User: The target is coenzyme PQQ synthesis protein D, from an unclassified Chloroflexota bacterium.

Target sequence: MQLSDTPRRAHSVVSRLLDGEAVLVHPAQGKVRVLNSVGARIWELVDGQRSIEEIARLIAQEYEVGLSQAEADALAFCLDLSGRGLLD

Starting nanobody, numbered sequentially: EVQLVESGGGLVQPGGSLRLSCAASGRTFDDYVMGWFRQAPGKGRELVASISSDGSNTYYPDSVEGRFTISRDNAKRMVYLQMNSLRAEDTAVYYCAAAEGGLLALGYKYWGQGTQVTVSS

Predicted starting complex, target first:
Amino acid sequence: MQLSDTPRRAHSVVSRLLDGEAVLVHPAQGKVRVLNSVGARIWELVDGQRSIEEIARLIAQEYEVGLSQAEADALAFCLDLSGRGLLD
Amino acid sequence: EVQLVESGGGLVQPGGSLRLSCAASGRTFDDYVMGWFRQAPGKGRELVASISSDGSNTYYPDSVEGRFTISRDNAKRMVYLQMNSLRAEDTAVYYCAAAEGGLLALGYKYWGQGTQVTVSS
């Protein structure tokens, strides 16, 4: 995985934004997962057209955190999604 | 809630190798993205490797790409950092960290106490 990668939400995952949080349902696994507001925002940005680096810059700006921390957190989020089969 | 303890730091010559270990205790180690960070004197903490919960995917910044390798053994609850071709600029305290699954803000929630790596000619 690289900062230049453009990850995309898995087509099989059904998601819905609710009060700034996201509810993800993986139909094949029957698992439900709830993302807090930051996770929901990153999930929205993972659309196959933005690099992880670009996602990190947006998060750093929107949440007023350092870029290095935002990069580490965006990478951790995308690695978590990958390990759970939530990315295409 | 996971507790992390690093080991394997020490003094090594430039060009040398060192292997760091991180022992995890507590619940659900298999659910965490694990990372290695380093902090040199007077600098902020820098991510140097991260690995998905199942070990299938990794990240390295350009500064260590090709020299450092992260791995994990979920059965033993261990995370490792193999460091090759070490340079003076790799001198730092190295921290093992865990990012809780479920994607809380800012990611990495649990941290070890650190292990010193000194690369000196």

All structures and binding outcomes discussed here come from computation, not from measurement.

What does the nanobody change N57V do?

Advisor: It is predicted to be harmless. The binder's N57, in CDR2, hydrogen bonds to the target's S82 and M1 backbone while resting against M1 and L79. Valine gives up the hydrogen bonds but touches all three residues, so nonpolar contact may be an adequate substitute. The starting sequence remains the working design.

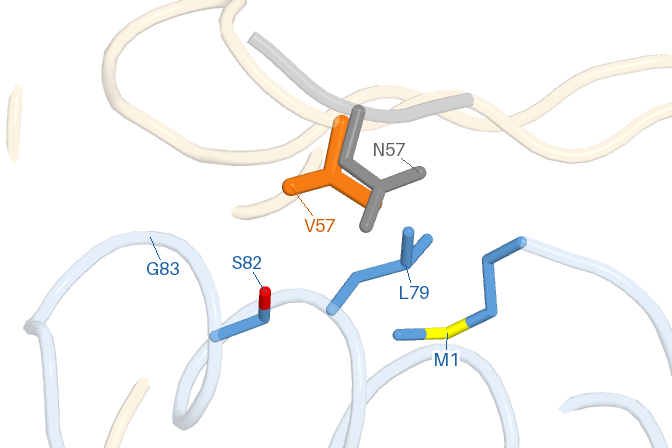
N57V beside target residues M1, L79, S82 and G83, with the old side chain in gray, the new one in orange and the target's residues in blue. These views use one predicted model apiece and draw its polar contacts as dashes; the text counts only contacts that most of the models share.

User: What about Y108F in CDR3?

Advisor: Predicted binding is weaker. Phenylalanine lies against the target's helical A72 and A76 just as tyrosine does, and the binder's G102 even gains a backbone hydrogen bond to the target's D80. The tyrosine hydroxyl appears to matter, though the contacts don't show why. Y108 stays.

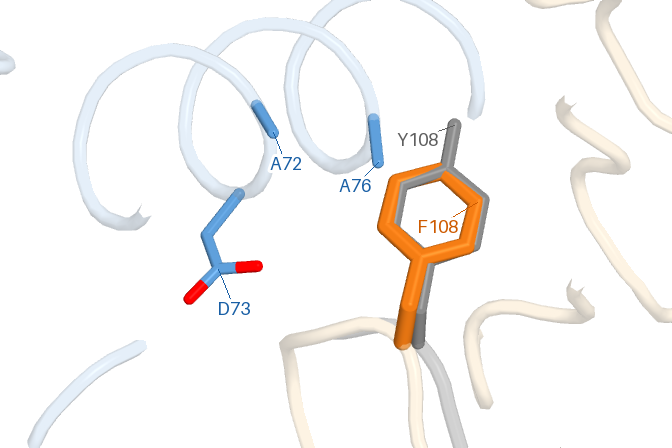
Y108F with A72, D73 and A76 of the target.

User: How does L103I, in the same loop, fare?

Advisor: Expected affinity is about the same. Leucine sits against the target's L35 and D80, whereas the β-branched isoleucine meets R33 instead, and the binder's L106 picks up contact with the target's D73. The loop seems to trade one set of contacts for another, and the change is not kept.

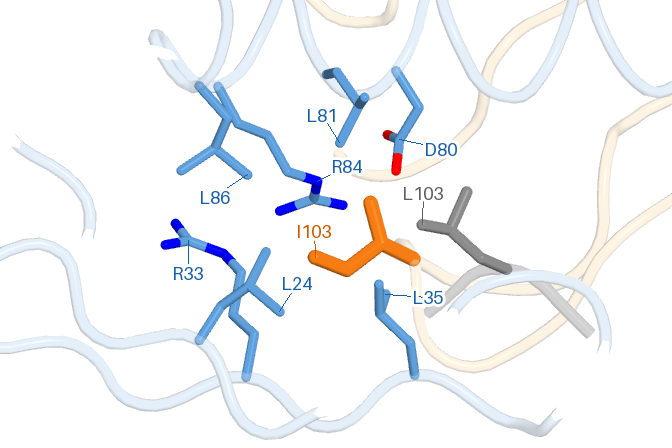
L103I amid target residues including R33, L35 and D80.

User: And D54Y in CDR2?

Advisor: This mutant is far less likely to bind, by the model. The aspartate nestles against G83 in the target's helix, but with tyrosine the nanobody has no reliable placement. A glycine lets a partner come very close to the backbone, and a large ring may not fit at that distance.

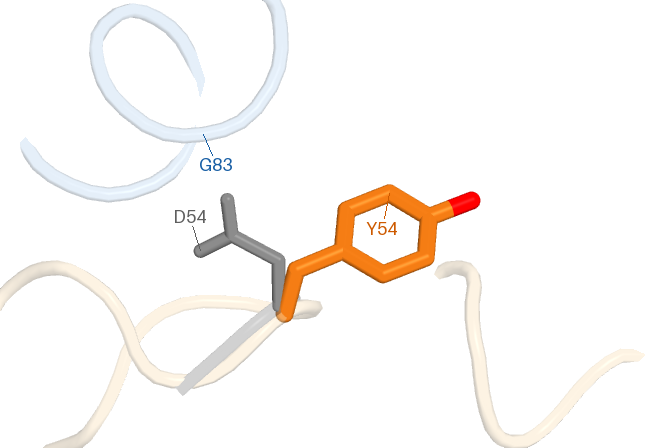
D54Y near the target's G83, with the mutant laid onto the earlier design's pose.

User: What happens with G107R?

Advisor: It is expected to reduce affinity. The binder's G107, in CDR3, only grazes the target's D73. Arginine could in principle pair with that acid, but it also just brushes it and forms no salt bridge. A new contact between the binder's Y59 and the target's Q2 does not compensate, so glycine stays.

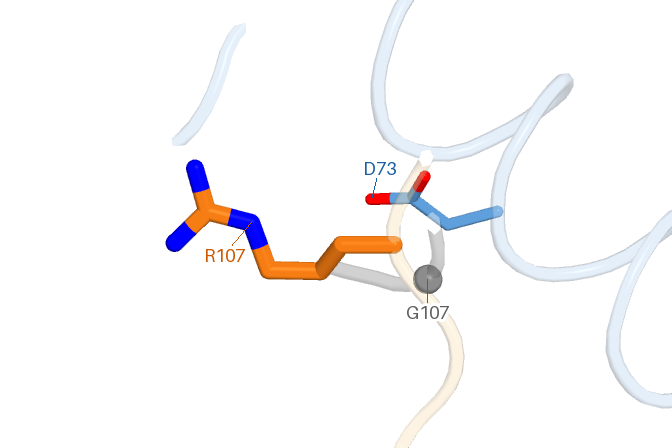
G107R next to the target's D73.

User: What does D54N do?

Advisor: Predicted binding is much weaker. Asparagine is nearly the size of aspartate but uncharged, and it keeps only a faint touch on the target's G83. The backbone hydrogen bond between the binder's D31 and the target's R84 also disappears. In this sequence, even a small alteration seems to loosen the fit along that part of the helix.

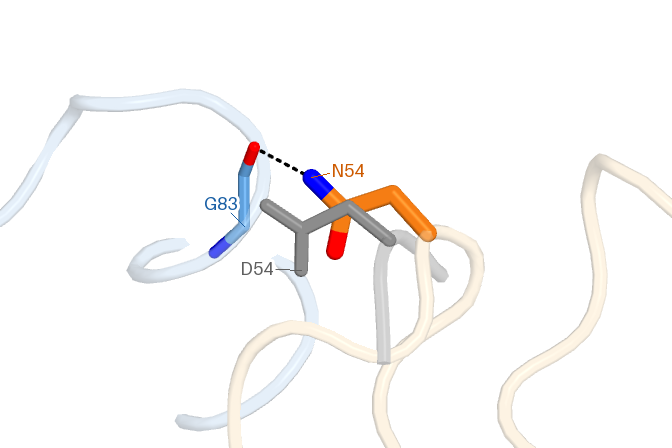
D54N and the target's G83.

User: How about G107Y?

Advisor: The change is predicted to be very harmful. Where glycine lightly touches the target's D73, tyrosine leaves the complex without a dependable pose. Together with the arginine result, this suggests that the position has little room, or that CDR3 needs the backbone freedom of glycine.

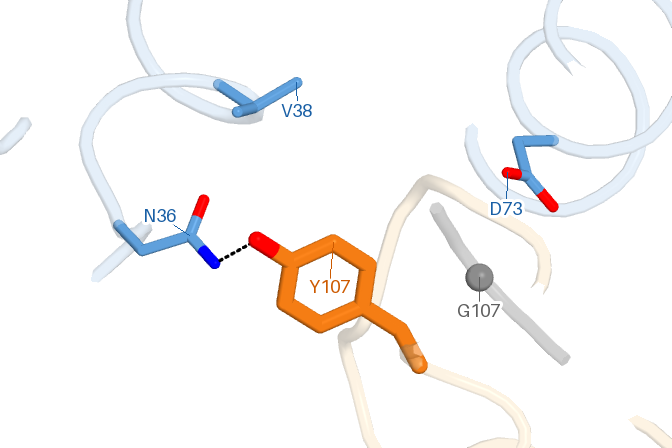
G107Y with target residues N36, V38 and D73.

User: What is the outcome for Y108L?

Advisor: It is expected to reduce affinity sharply. Tyrosine covers the target's A72 and A76, while leucine holds no consistent contact with the target. Alanines leave a shallow helical surface that probably suits a broad ring, which would explain why leucine costs more than phenylalanine does.

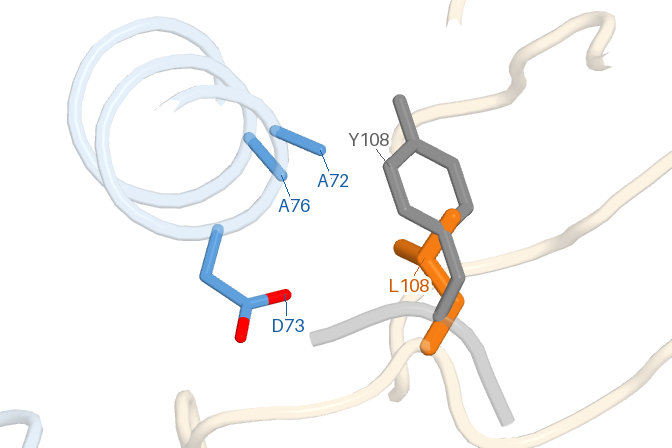
Y108L facing the target's A72, D73 and A76.

User: And S52G in CDR2?

Advisor: By the model, binding becomes much less likely. The binder's S52 presses against the target's L79, and with glycine no convincing arrangement emerges. Removing the side chain takes away that contact and may also make the loop too flexible. Serine stays.

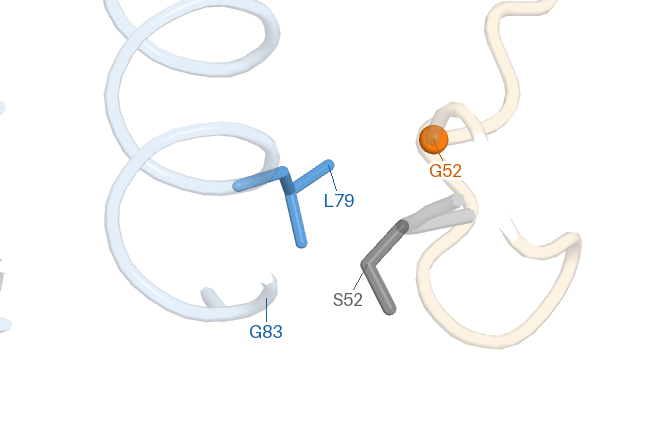
S52G near L79 and G83 of the target.

User: What does Y59V do?

Advisor: Predicted binding is far weaker. This CDR2 tyrosine spans the target's L3, near the N terminus, and L75, in the helix. The valine mutant cannot be placed with confidence. Valine is hydrophobic too, but it is probably too short to reach both leucines.

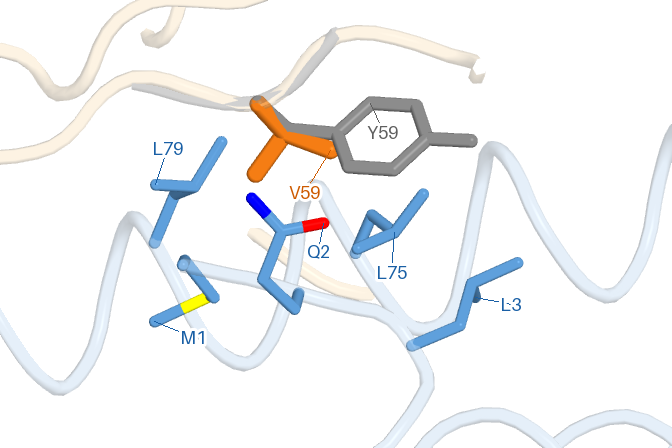
Y59V laid onto the earlier design's pose, with target residues M1, Q2, L3, L75 and L79.

User: How does its neighbor respond to T58L?

Advisor: That change is predicted to be harmful. The binder's T58 makes a backbone-to-backbone hydrogen bond with the target's M1, and leucine preserves it, so the contacts don't account for the loss. Threonine may simply support the local backbone shape better. The working design is still the starting sequence.

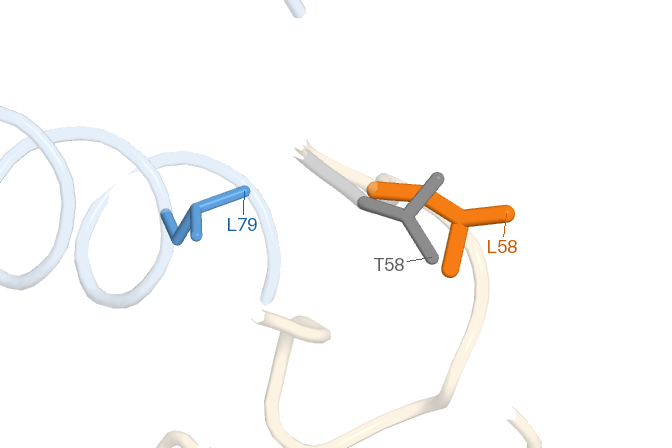
T58L shown with the target's L79.

User: What about S53N?

Advisor: Predicted binding is stronger. The CDR2 serine scarcely reaches the target's G83, whereas asparagine settles against it. The somewhat longer polar side chain plausibly closes a small gap over the glycine without crowding the helix. S53N is carried into the working design.

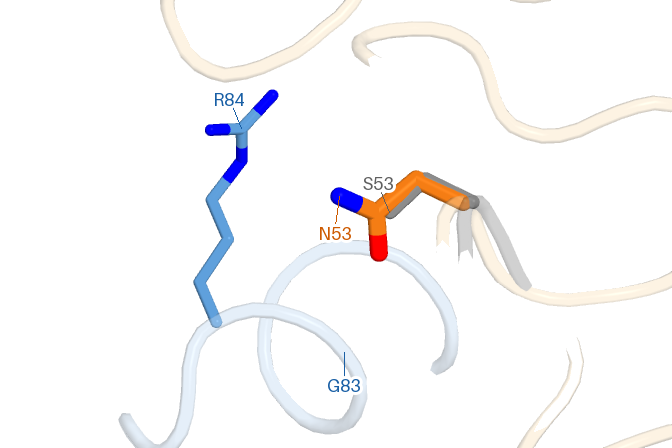
S53N beside the target's G83 and R84.

User: What does L103E do on that background?

Advisor: It is expected to enhance affinity. In the current working design, the binder's L103 only skims the target's V34, L35 and N36, and glutamate does the same. The difference appears further along CDR3, where L106 gains contact with the target's I42 and D73. Glutamate forms no salt bridge, so the benefit may be indirect, with an exposed polar residue letting the loop sit better. The working design now carries S53N and L103E.

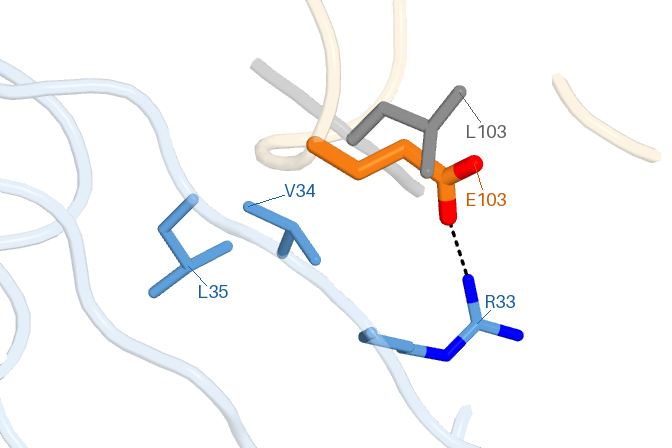
L103E with target residues R33, V34 and L35.

User: And Y59F?

Advisor: Predicted binding is essentially unchanged. Phenylalanine spans the target's L3 and L75 as tyrosine does, although the binder's L106 loses its contacts with I42 and D73. Set beside the valine result, this suggests that the ring matters here and the hydroxyl is dispensable. The working design keeps Y59.

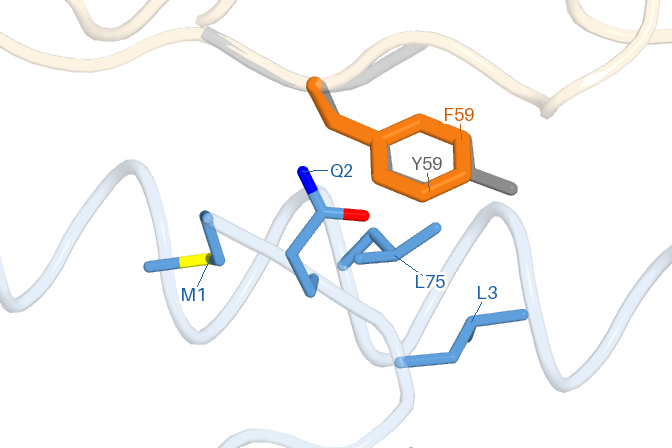
Y59F against the target's L3 and L75, with M1 and Q2 nearby.

User: What happens with V33Y in CDR1?

Advisor: The mutant is much less likely to bind, by the model. The binder's V33 fits among the target's A76, L79 and D80, in the middle of the contacted helix face. With tyrosine, no trustworthy pose is found. The space probably suits a compact side chain, and a ring would push the helix away.

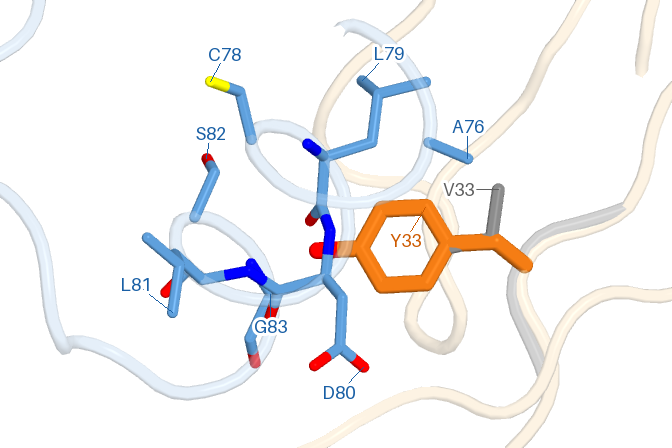
V33Y laid onto the earlier design's pose, among target residues including A76, L79 and D80.

User: How does S50Y in CDR2 fare?

Advisor: It is predicted to be severely harmful. Serine makes only glancing contact with the target's L79, and tyrosine leaves the nanobody's position uncertain. A light contact need not mean there is space to fill, and the gap here is likely too narrow for a ring.

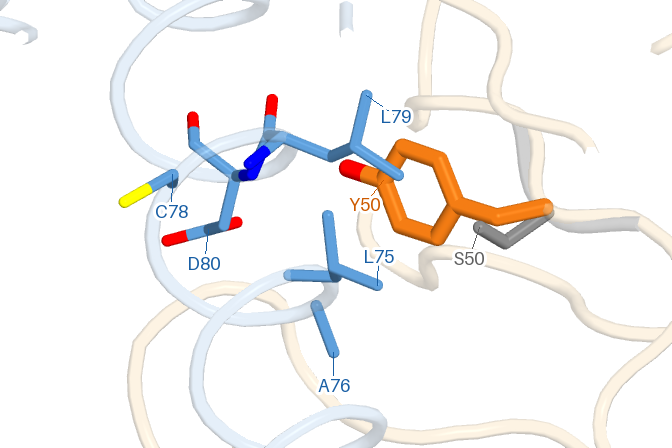
S50Y laid onto the earlier design's pose, near target residues including L75, A76 and L79.

User: What does D54N do now that the working design has S53N and L103E?

Advisor: This time it is predicted to be harmless. Asparagine keeps the aspartate's contact with the target's G83 and adds a hydrogen bond to that residue's backbone. The same change is very costly in the model of the starting sequence, so its effect depends on context. The adjacent N53 may steady the loop, though these mutants don't separate its role from that of E103. With no clear gain, D54 stays.

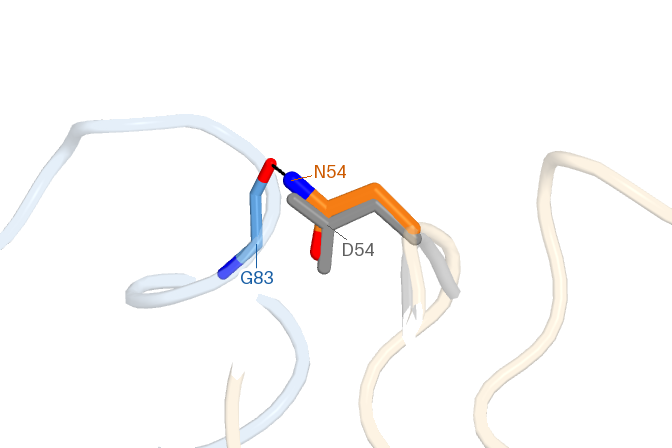
D54N on the updated working design, beside the target's G83.

User: What about L104I in CDR3?

Advisor: Expected affinity hardly moves. The binder's L104 makes a backbone hydrogen bond with N36, in a target loop, while isoleucine has only a slight contact there. That bond seems not to be essential, and the working design retains leucine.

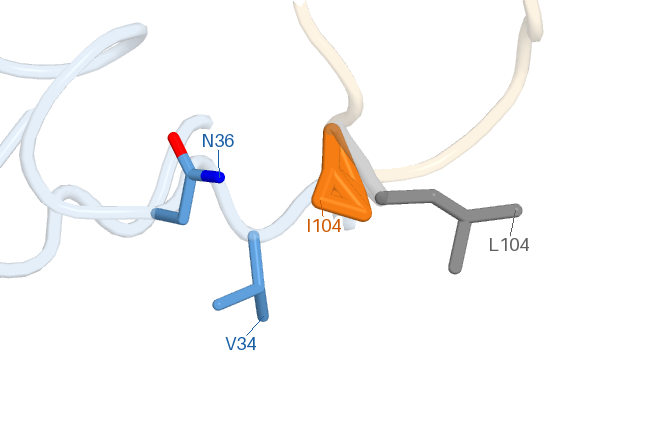
L104I near the target's V34 and N36.

User: And S52V?

Advisor: Predicted binding is much weaker. Valine still touches the target's L79, and the binder's Y59 gains contact with Q2, but the surroundings suffer. The binder's D31 loses its backbone hydrogen bond to R84, D54 leaves G83, and N57 no longer rests on M1. The branched side chain may wedge CDR2 away from the target. Since glycine also fares badly, serine's size or hydroxyl seems particularly suited here.

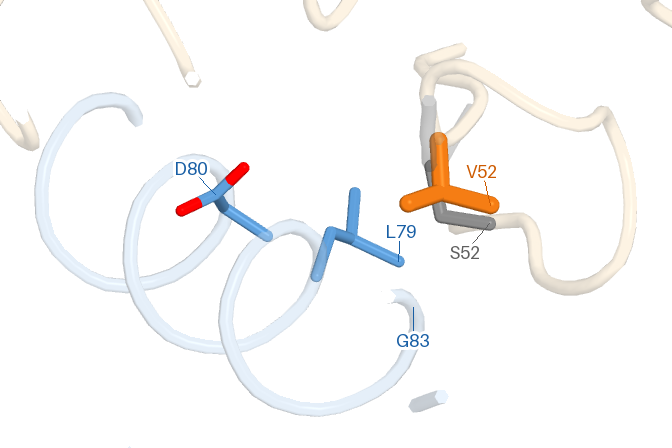
S52V with L79, D80 and G83 of the target.

User: Which design comes out best overall?

Advisor: The working design with S53N and L103E. It is predicted to bind more strongly than the starting nanobody, with moderate confidence in the modelled interface.

Final sequence: EVQLVESGGGLVQPGGSLRLSCAASGRTFDDYVMGWFRQAPGKGRELVASISNDGSNTYYPDSVEGRFTISRDNAKRMVYLQMNSLRAEDTAVYYCAAAEGGELALGYKYWGQGTQVTVSS

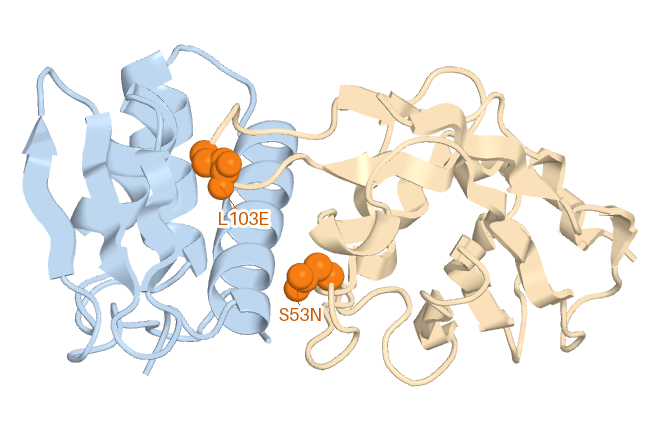
The final complex, with the target in pale blue, the binder in pale orange and the side chains that differ from the start as orange spheres.

User: What does this target want from a binder?

Advisor: The predictions favor a close fit along the target's helix from A72 to R84. Around L79, that means small side chains at the binder's V33, S50 and S52. Aromatic residues are preferred on either side, with tyrosine at 108 over the target's A72 and A76, and tyrosine or phenylalanine at 59 across L3 and L75. The target's G83 suits modest polar residues, namely asparagine at binder position 53 and aspartate at 54, where asparagine is tolerated only in the improved design.

At the edges, the predictions favor threonine at binder position 58, whose backbone pairs with the target's M1, and glutamate at 103, while 57 accepts valine and 104 accepts isoleucine. In the final model, the binder's D31 forms a salt bridge with R84, framework residues F37 and L47 meet A72, and L106 lies against V38, I42 and D73, though none of these binder positions is varied.

The changes to avoid, by the model, are tyrosine at binder positions 33, 50 or 54, a large residue in place of G107, glycine or valine in place of S52, and smaller aliphatic residues in place of the rings at 59 and 108.